Side-chain requirements of a minibinder for ribosomal RNA small subunit methyltransferase J

The target is ribosomal RNA small subunit methyltransferase J from Coxiella burnetii.

Target sequence: MNDTLAITYSTPARLSEAEKLARQMKLPLVSLNSTDYSFLLVFTPAHLELRSTGTKAPGPLYVDFLKGATAHRRLFGGGRSQLIVRAVGLKSHPHPTILDLTAGLGRDAFVLANLGCDVLMIERNPVIALLLRDGLERAQSVEWFKSLKLELIEIDAQIYLSTLKKQFDVIYMDPMYPIRKKSALVKKEMRILRRLVGADDDAPQLLALALKKAKHRVVIKRPRLSNPLPGPAPDVVYEGKSSRFDVYLLKPSS

Starting binder sequence: MKMTPFEELKKLIKEQRKALKAVKGDQEAFFKVLEEYEKKYQEFVEKYGFDTVLEYFKNPFLQ

Modelled complex:
């Protein structure tokens, strides 16, 4: 019995889509009220979202690139954008190809694409990838979004790096890698969600491979006070308020 | 006739995970395991095509 994830809809208009996804994923199709499953993928009138069931559950997870249109303008004029601009080296290489190995909900990749980068997102988790693809598809109706170079491949990042046929200027990661000391009590709901989507325990493997494959840099977003990933020390570090970018500079040697 | 390409890929992933765990703390051995499996994944793609890998990751039941 799989009591972790089921599919549902909050409007009859989306029943057909919910049935199709349930068949494709071989997941149960249940009522919106079901409490038999830890998580529900819900087709709402606005989007596809992931809900945790239970009392005091956090808000739903979903991707909405269009909701950020006004924030998009502010982010590009704010200090947050300036750190990532430095980290990826946009002054020297203004339109890099970027491989984002840990796309998640696509927030960093979206920022990078808006800055003029050509971004390929990698996401291994099929539930997260469904949310991200739904967000990408809904945003295609808007001309400024259509002009962005922002694509998704649903694959394991290590396998993708191992079988690359082309080179990327920058390889980017924002891994959910555990820090050594107790950071803070991780919310109970996020621990449950981590079981569904998995941890990024493979960040050291990804760093090692990325350093062999990137043309110009590898950029790792980390919590500000955390240790660097195991492996070589970063060449440059750009610290922000709550996070930082550990940057590994690669010299063209061939 | 024994294993499908998906079963082969699943086995490769599982074997690598086990091998990496076995060499935890030994950086030289860690990199050797990564190199070994990089070649194995390249050979898998050469034999079965990249689309087979994509299909594997899109379908949770193959995993």
């Amino acid at each position: 019995m799989n009591d972790t994830l089921a599919i549902t809809y909050s409007t009859p208009a989306r029943l057909s889509e919910a049935e199709k996804l349930a068949r494709q994923m071989k997941l149960p199709l249940v009522s919106l009220n079901s409490t038999d499953y830890s998580f529900l993928l819900v087709f709402t009138p606005a989007h596809l979202e992931l809900r945790s069931t239970g009392t005091k559950a956090p808000g739903p997870l979903y991707v909405d690139f269009l909701k950020g249109a006004t924030a998009h303008r502010r982010l590009f004029g704010g200090g947050r954008s300036q750190l990532i601009v430095r980290a990826v080296g946009l002054k020297s290489h203004p339109h890099p190809t970027i491989l984002d190995l840990t796309a998640g909900l696509g927030r960093d990749a979206f920022v990078l694409a808006n800055l003029g980068c050509d971004v390929l997102m990698i996401e291994r988790n099929p539930v997260i990838a469904l949310l991200l693809r739904d967000g990408l598809e809904r945003a295609q109706s808007v001309e400024w979004f259509k002009s962005l170079k922002l694509e998704l491949i649903e694959i394991d990042a290590q396998i993708y790096l191992s079988t690359l046929k082309k080179q990327f200027d920058v390889i980017y990661m924002d891994p959910m890698y555990p820090i050594r000391k107790k950071s803070a009590l991780v919310k109970k709901e996020m621990r449950i969600l981590r079981r569904l989507v998995g941890a990024d325990d493979d960040a050291p493997q990804l760093l090692a491979l990325a350093l062999k494959k990137a043309k110009h840099r590898v950029v790792i977003k980390r919590p500000r006070l955390s240790n660097p990933l195991p492996g070589p020390a970063p060449d440059v570090v750009y610290e922000g308020k709550s996070s930082r970018f550990d940057v590994y500079l690669l010299k063209p040697s061939s | 006739m024994k294993m499908t390409p998906f079963e082969e890929l699943k086995k490769l992933i599982k074997e690598q995970r086990k091998a990496l765990k076995a060499v935890k703390g030994d950086q030289e051995a860690f990199f050797k395991v990564l190199e070994e499996y990089e070649k194995k994944y390249q050979e898998f793609v050469e034999k079965y095509g990249f689309d087979t890998v994509l299909e594997y990751f899109k379908n949770p039941f193959l995993q």

All structures and effects on binding described here are inferred by computation, not observed in experiments.

In the first round, F31V presumably makes the binder superior to the starting design at binding the target. Phe31, in binder helix 2, rests on target Ala208, whereas the smaller valine keeps no steady contact. The contacts do not explain the gain. The variant becomes the parent, the best design so far, on which further mutations are made.

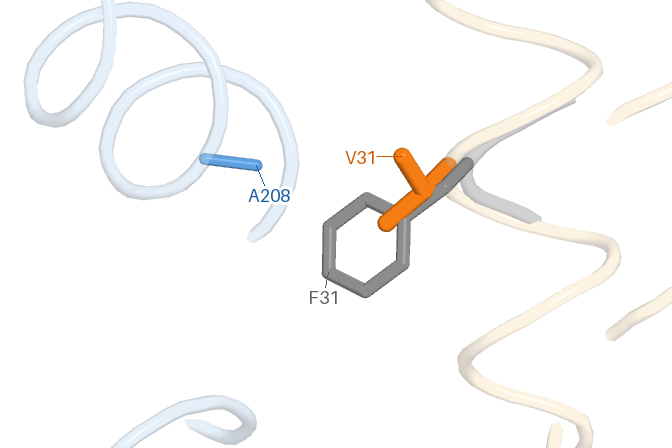
F31V beside target Ala208, with the old side chain in gray, the new one in orange and the target in blue. Dashes in these pictures mark polar contacts in a single prediction; the discussion ignores those that don't recur across predictions.

For F57G, in round 2, the prediction is much worse binding. Phe57, in binder helix 3, covers target Ile155, Asp156 and Ile159. Glycine only grazes target Glu154, and binder Lys58 loses its contact with that residue. Removing the ring probably uncovers a hydrophobic patch, and glycine may also loosen the helix.

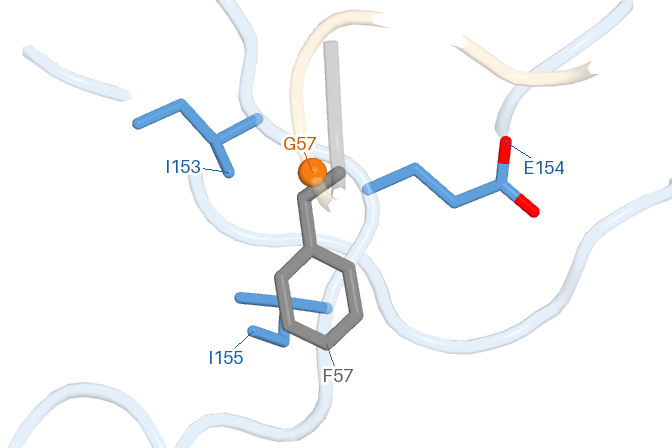
F57G near target Ile153, Glu154 and Ile155, with the old binder superposed on the new pose.

Introduced into the parent in round 3, I13M+Q16Y+F30K produces a large predicted loss in binding. In the parent, Ile13 and Gln16 of helix 1 respectively touch target Ile159 and hydrogen-bond to target Gln158, while Phe30 of helix 2 lies against target Pro204 and Gln205. The variant cannot be placed reliably on the target, so its contacts are unknown and no single mutation can be blamed.

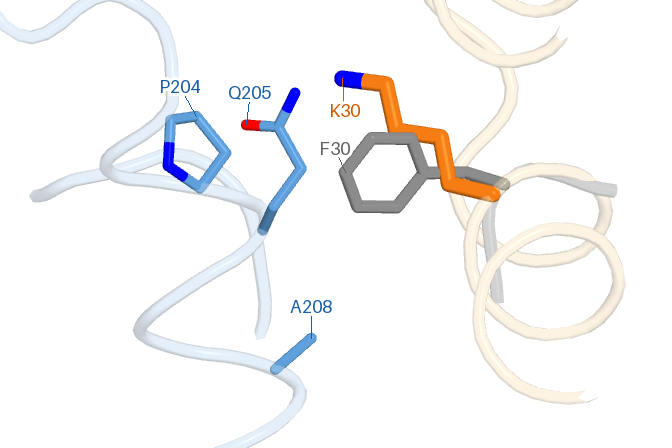
F30K near target Pro204, Gln205 and Ala208, with the variant superposed on the parent's pose.

L54P, in round 4, is likely to be highly detrimental to binding. Leu54 of binder helix 3 sits against target Ile155, while proline merely brushes target Glu154. Binder Phe57 and Lys58 also lose hold of target Ile155 and Glu154, respectively, suggesting that proline, which lacks a backbone amide hydrogen, distorts the helix.

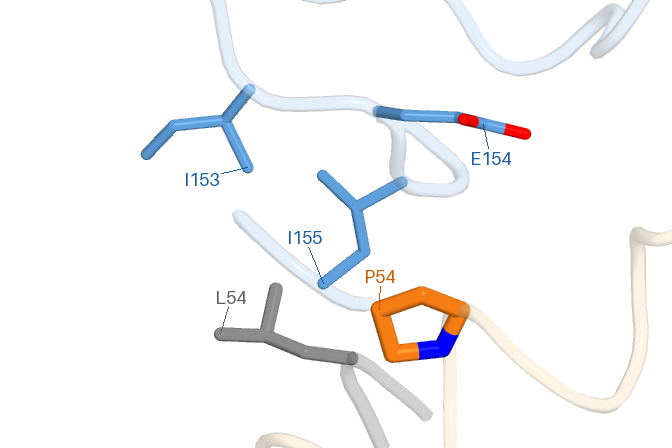
L54P beside target Ile153, Glu154 and Ile155.

The I13H+K58R+F61A variant of round 5, set against the parent, is predicted to be a weaker binder. Binder residue 13 trades its packing on target Ile159 for glancing contact with Arg124 and Asp156, while binder Arg58 lies against target Glu154 as lysine does. In the binder's terminal loop, Ala61 keeps target Lys26 but gives up Met25. Reduced hydrophobic contact is a plausible cause.

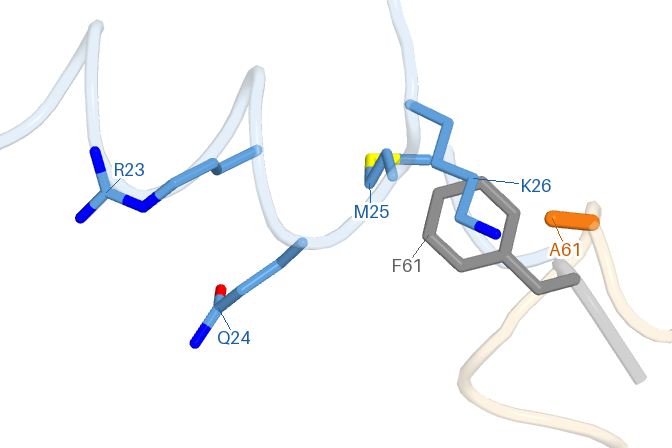
F61A beside target Arg23, Gln24, Met25 and Lys26.

In round 6, the modelled affinity of Y41M+L54I+F61I is far lower than the parent's. In binder helix 2, Met41 keeps the tyrosine's contacts with target Ile159 and Ser162 and adds Thr163. Binder Ile54 still meets target Ile155, but Ile61 loses target Met25. Although binder Leu34 gains target Leu209, binder Ile13, Leu20 and Val53 all lose their packing, so the new shapes may together disturb the wider fit.

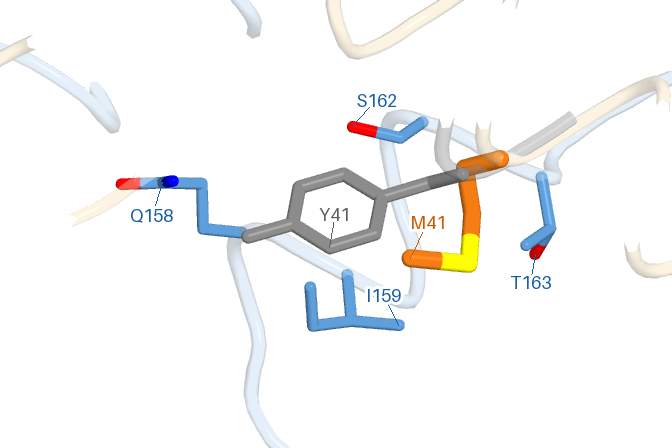
Y41M among target Gln158, Ile159, Ser162 and Thr163.

F50P, in round 7, is expected to make the binder far inferior to the parent. Phe50 of binder helix 3 nestles against target Ile155 and Tyr160, whereas proline makes no lasting contact. This hydrophobic site appears to need a large side chain, though proline may also affect the backbone.

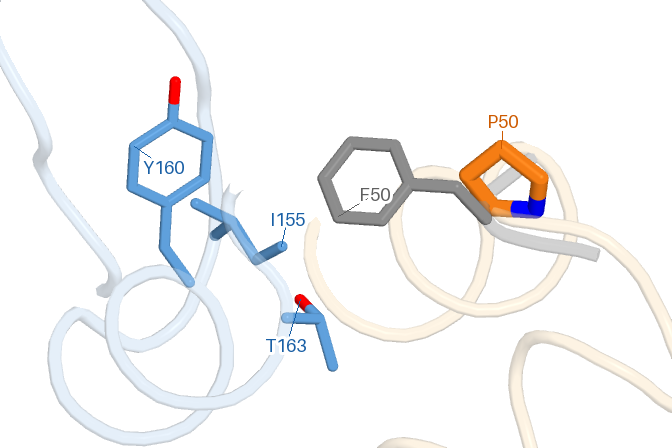
F50P near target Ile155, Tyr160 and Thr163.

For Y41T+P60V+F61Y, in round 8, the computed verdict is worse binding. Binder Thr41 retains target Ile159 and Ser162, but the terminal loop rearranges. Binder Val60 leaves target Met25 and skims Pro126, while binder Tyr61 moves from target Met25 and Lys26 to Pro126. Binder Leu62 takes over target Met25, and binder Lys58 loses target Glu154. Either the shifted loop or the smaller residue 41 could be responsible.

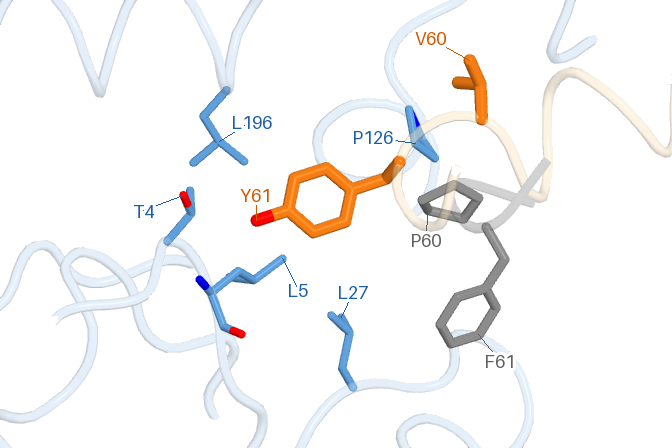
F61Y and P60V near target Leu5, Leu27, Pro126 and Leu196, with the old binder superposed on the new pose.

Introduced in round 9, Q27W+L54T+K58R produces a predicted gain in binding. Gln27 of binder helix 2 scarcely reaches target Gly231, but tryptophan spreads over Ala208, Pro230, Gly231 and Pro232, a surface suited to a broad, flat ring. Binder Thr54 preserves the contact with target Ile155, and Arg58 adds a salt bridge to target Glu154. Elsewhere, binder Glu35 pairs with target Lys212, and binder Phe50 and Val53 gain target Ile153 and Ile159, respectively. The tryptophan is an attractive explanation, but its effect is not isolated. All three mutations join F31V in the new parent.

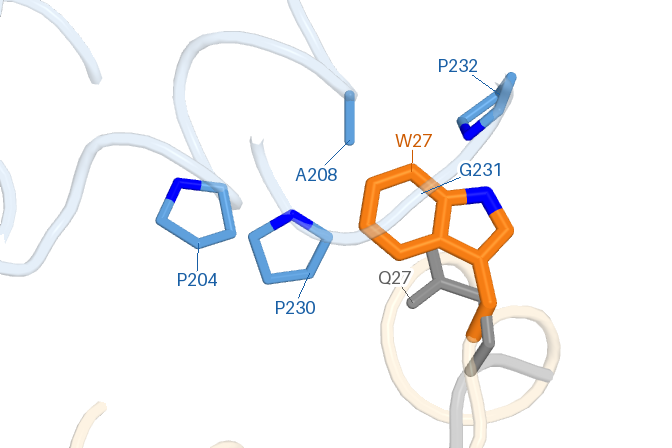
Q27W beside target Pro204, Ala208, Pro230, Gly231 and Pro232.

Relative to this parent, Q16T+W27T+F57L in round 10 is likely to be very harmful to binding. Binder Thr16 touches target Ile159 in place of the hydrogen bond to Gln158, and binder Thr27 abandons the tryptophan's site, just grazing target Gln205. Binder Leu57 meets target Ile153 instead of the patch around Ile155. The binder docks differently, perhaps because two aromatic anchors disappear together.

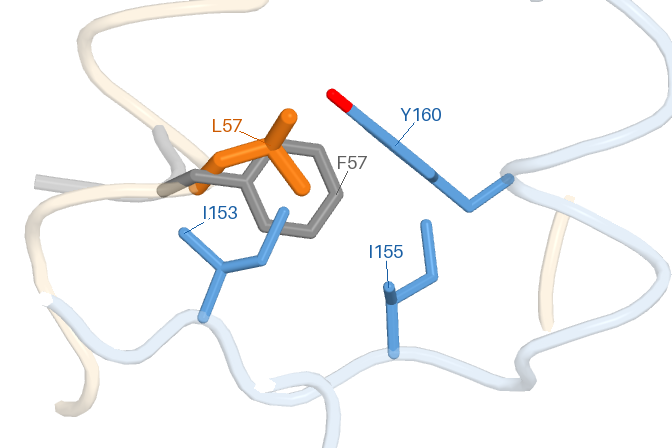
F57L near target Ile153, Ile155 and Tyr160, with the old binder superposed on the new pose.

The E35I+E38L+R58E variant of round 11 is modelled as a much weaker binder than the parent. Binder Ile35, Leu38 and Glu58 still touch target Lys212, Ser162 and Glu154, respectively, but the salt bridges to target Lys212, Lys213 and Glu154 are gone. Packing also thins at binder positions 50, 53 and 54. Lost charge complementarity probably contributes, particularly as binder Glu58 now faces a like charge.

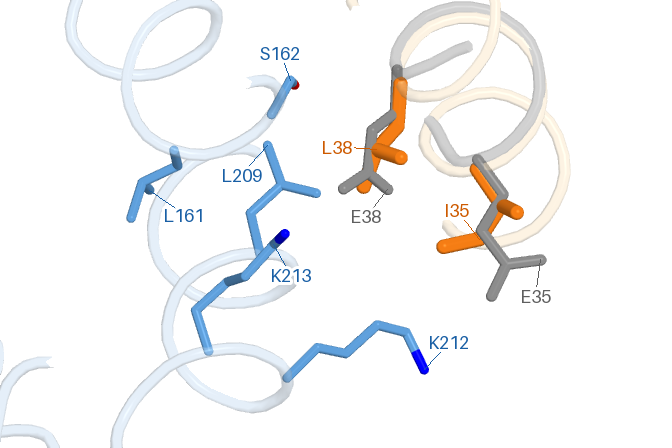
E38L and E35I near target Ser162, Lys212 and Lys213.

In round 12, the predicted affinity of W27Q+Y41F+R58Y falls far below the parent's. Binder Gln27 only brushes target Gly231 and Pro232, and Phe41, lacking the hydroxyl, keeps target Ile159 but loses Ser162. Binder Tyr58 replaces the salt bridge with faint contacts around target Met25, Pro126 and Glu154, while binder Ile13 leaves target Ile159. Any of these losses could matter.

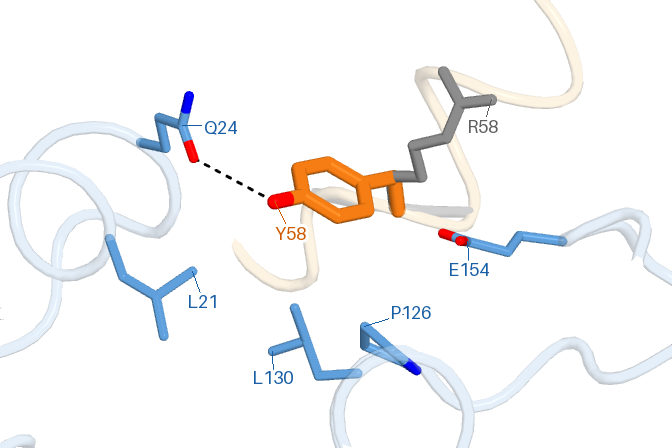
R58Y among target Leu21, Gln24, Pro126, Leu130 and Glu154.

E35K, in round 13, is expected to leave binding on par with the parent's. Glu35 of binder helix 2 forms a salt bridge with target Lys212, which the new lysine hardly touches. Since even charge reversal is tolerated, this bridge seems dispensable. The parent keeps Glu35.

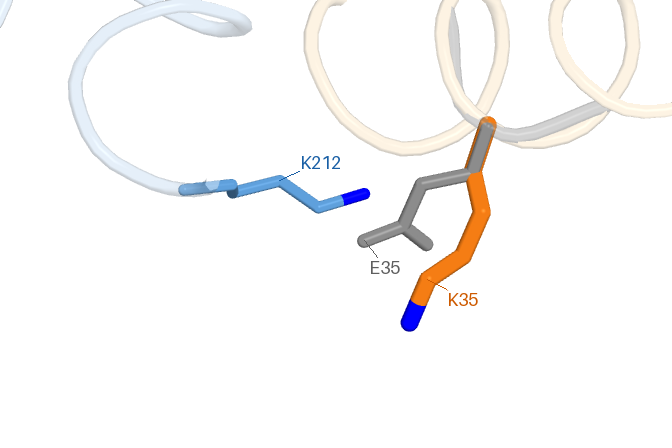
E35K beside target Lys212.

For L20F+F30Y+F50Y, in round 14, the prediction is worse binding. Phe20 of binder helix 1 retains target Gln205, but binder Tyr30 loses it and only skims target Pro204. Binder Tyr50 holds target Ile155 and Tyr160 but not Ile153, while binder Leu34 gains target Leu209. The added hydroxyls may fit poorly, although the extra bulk at position 20 cannot be excluded.

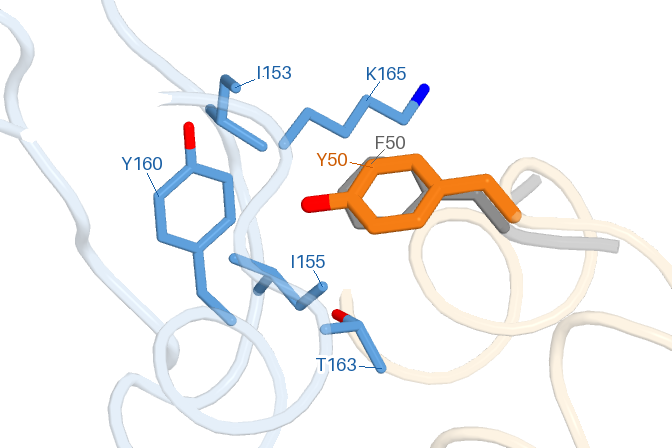
F50Y among target Ile153, Ile155, Tyr160, Thr163 and Lys165.

Introduced in round 15, E38D produces a large loss in computed binding. Glu38 of binder helix 2 forms salt bridges with target Lys212 and Lys213. Aspartate, one methylene shorter, hydrogen-bonds to target Ser162 but bridges to neither lysine. Binder Gln42 gains target Thr163, and Val53 loses target Ile159. With the charge unchanged, reach appears decisive, which may also partly explain round 11.

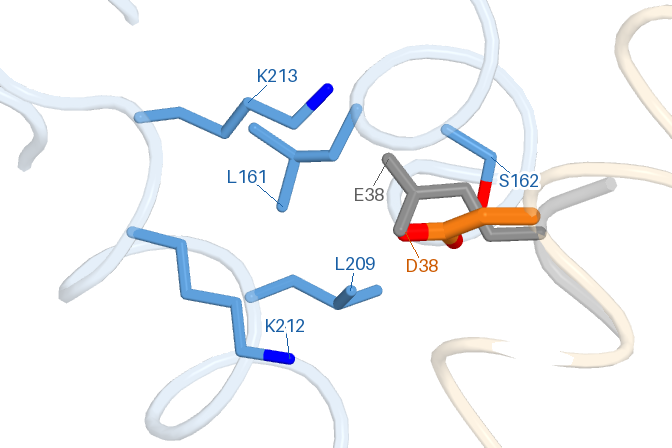
E38D near target Ser162, Lys212 and Lys213.

The K32R variant of round 16 is predicted to bind about as well as the parent. Neither lysine nor arginine at this site in binder helix 2 makes steady contact with the target, consistent with a neutral exchange. The mutation is not kept.

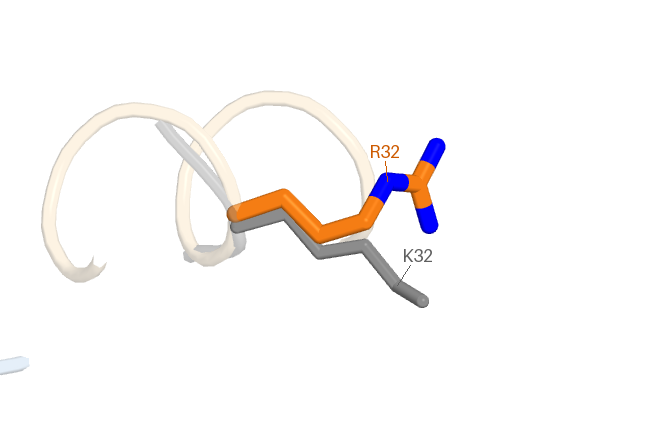
K32R, with no target residue close enough to be drawn.

The best design overall is that of round 9, F31V+Q27W+L54T+K58R, which is predicted to bind far better than the starting design and has a confidently modelled interface.

Final binder sequence: MKMTPFEELKKLIKEQRKALKAVKGDWEAFVKVLEEYEKKYQEFVEKYGFDTVTEYFRNPFLQ

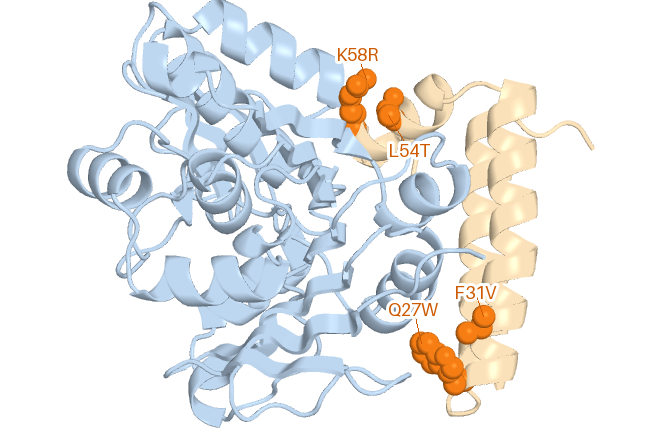
The final complex, with the target in pale blue, the binder in pale orange and the side chains that differ from the start as orange spheres.

The predictions favor a binder that covers target Ile155, Ile159 and Tyr160 with large hydrophobic side chains, notably Phe50 and Phe57, and that has a glutamate at position 38 to reach target Lys212 and Lys213. Single mutations support each of these choices. Evidence from combined mutations also favors binder Trp27 against the target loop from Pro230 to Pro232 and Arg58 opposite target Glu154, along with retention of binder Ile13, Gln16, Phe30, Tyr41 and Phe61. Binder position 31 does better with valine than phenylalanine, position 54 accommodates leucine or threonine, and positions 32 and 35 tolerate the exchanges tried. The predictions disfavor proline or glycine at the contact positions tested in helix 3, a shorter acid at position 38, and combinations that strip away the aromatic anchors or several salt bridges at once.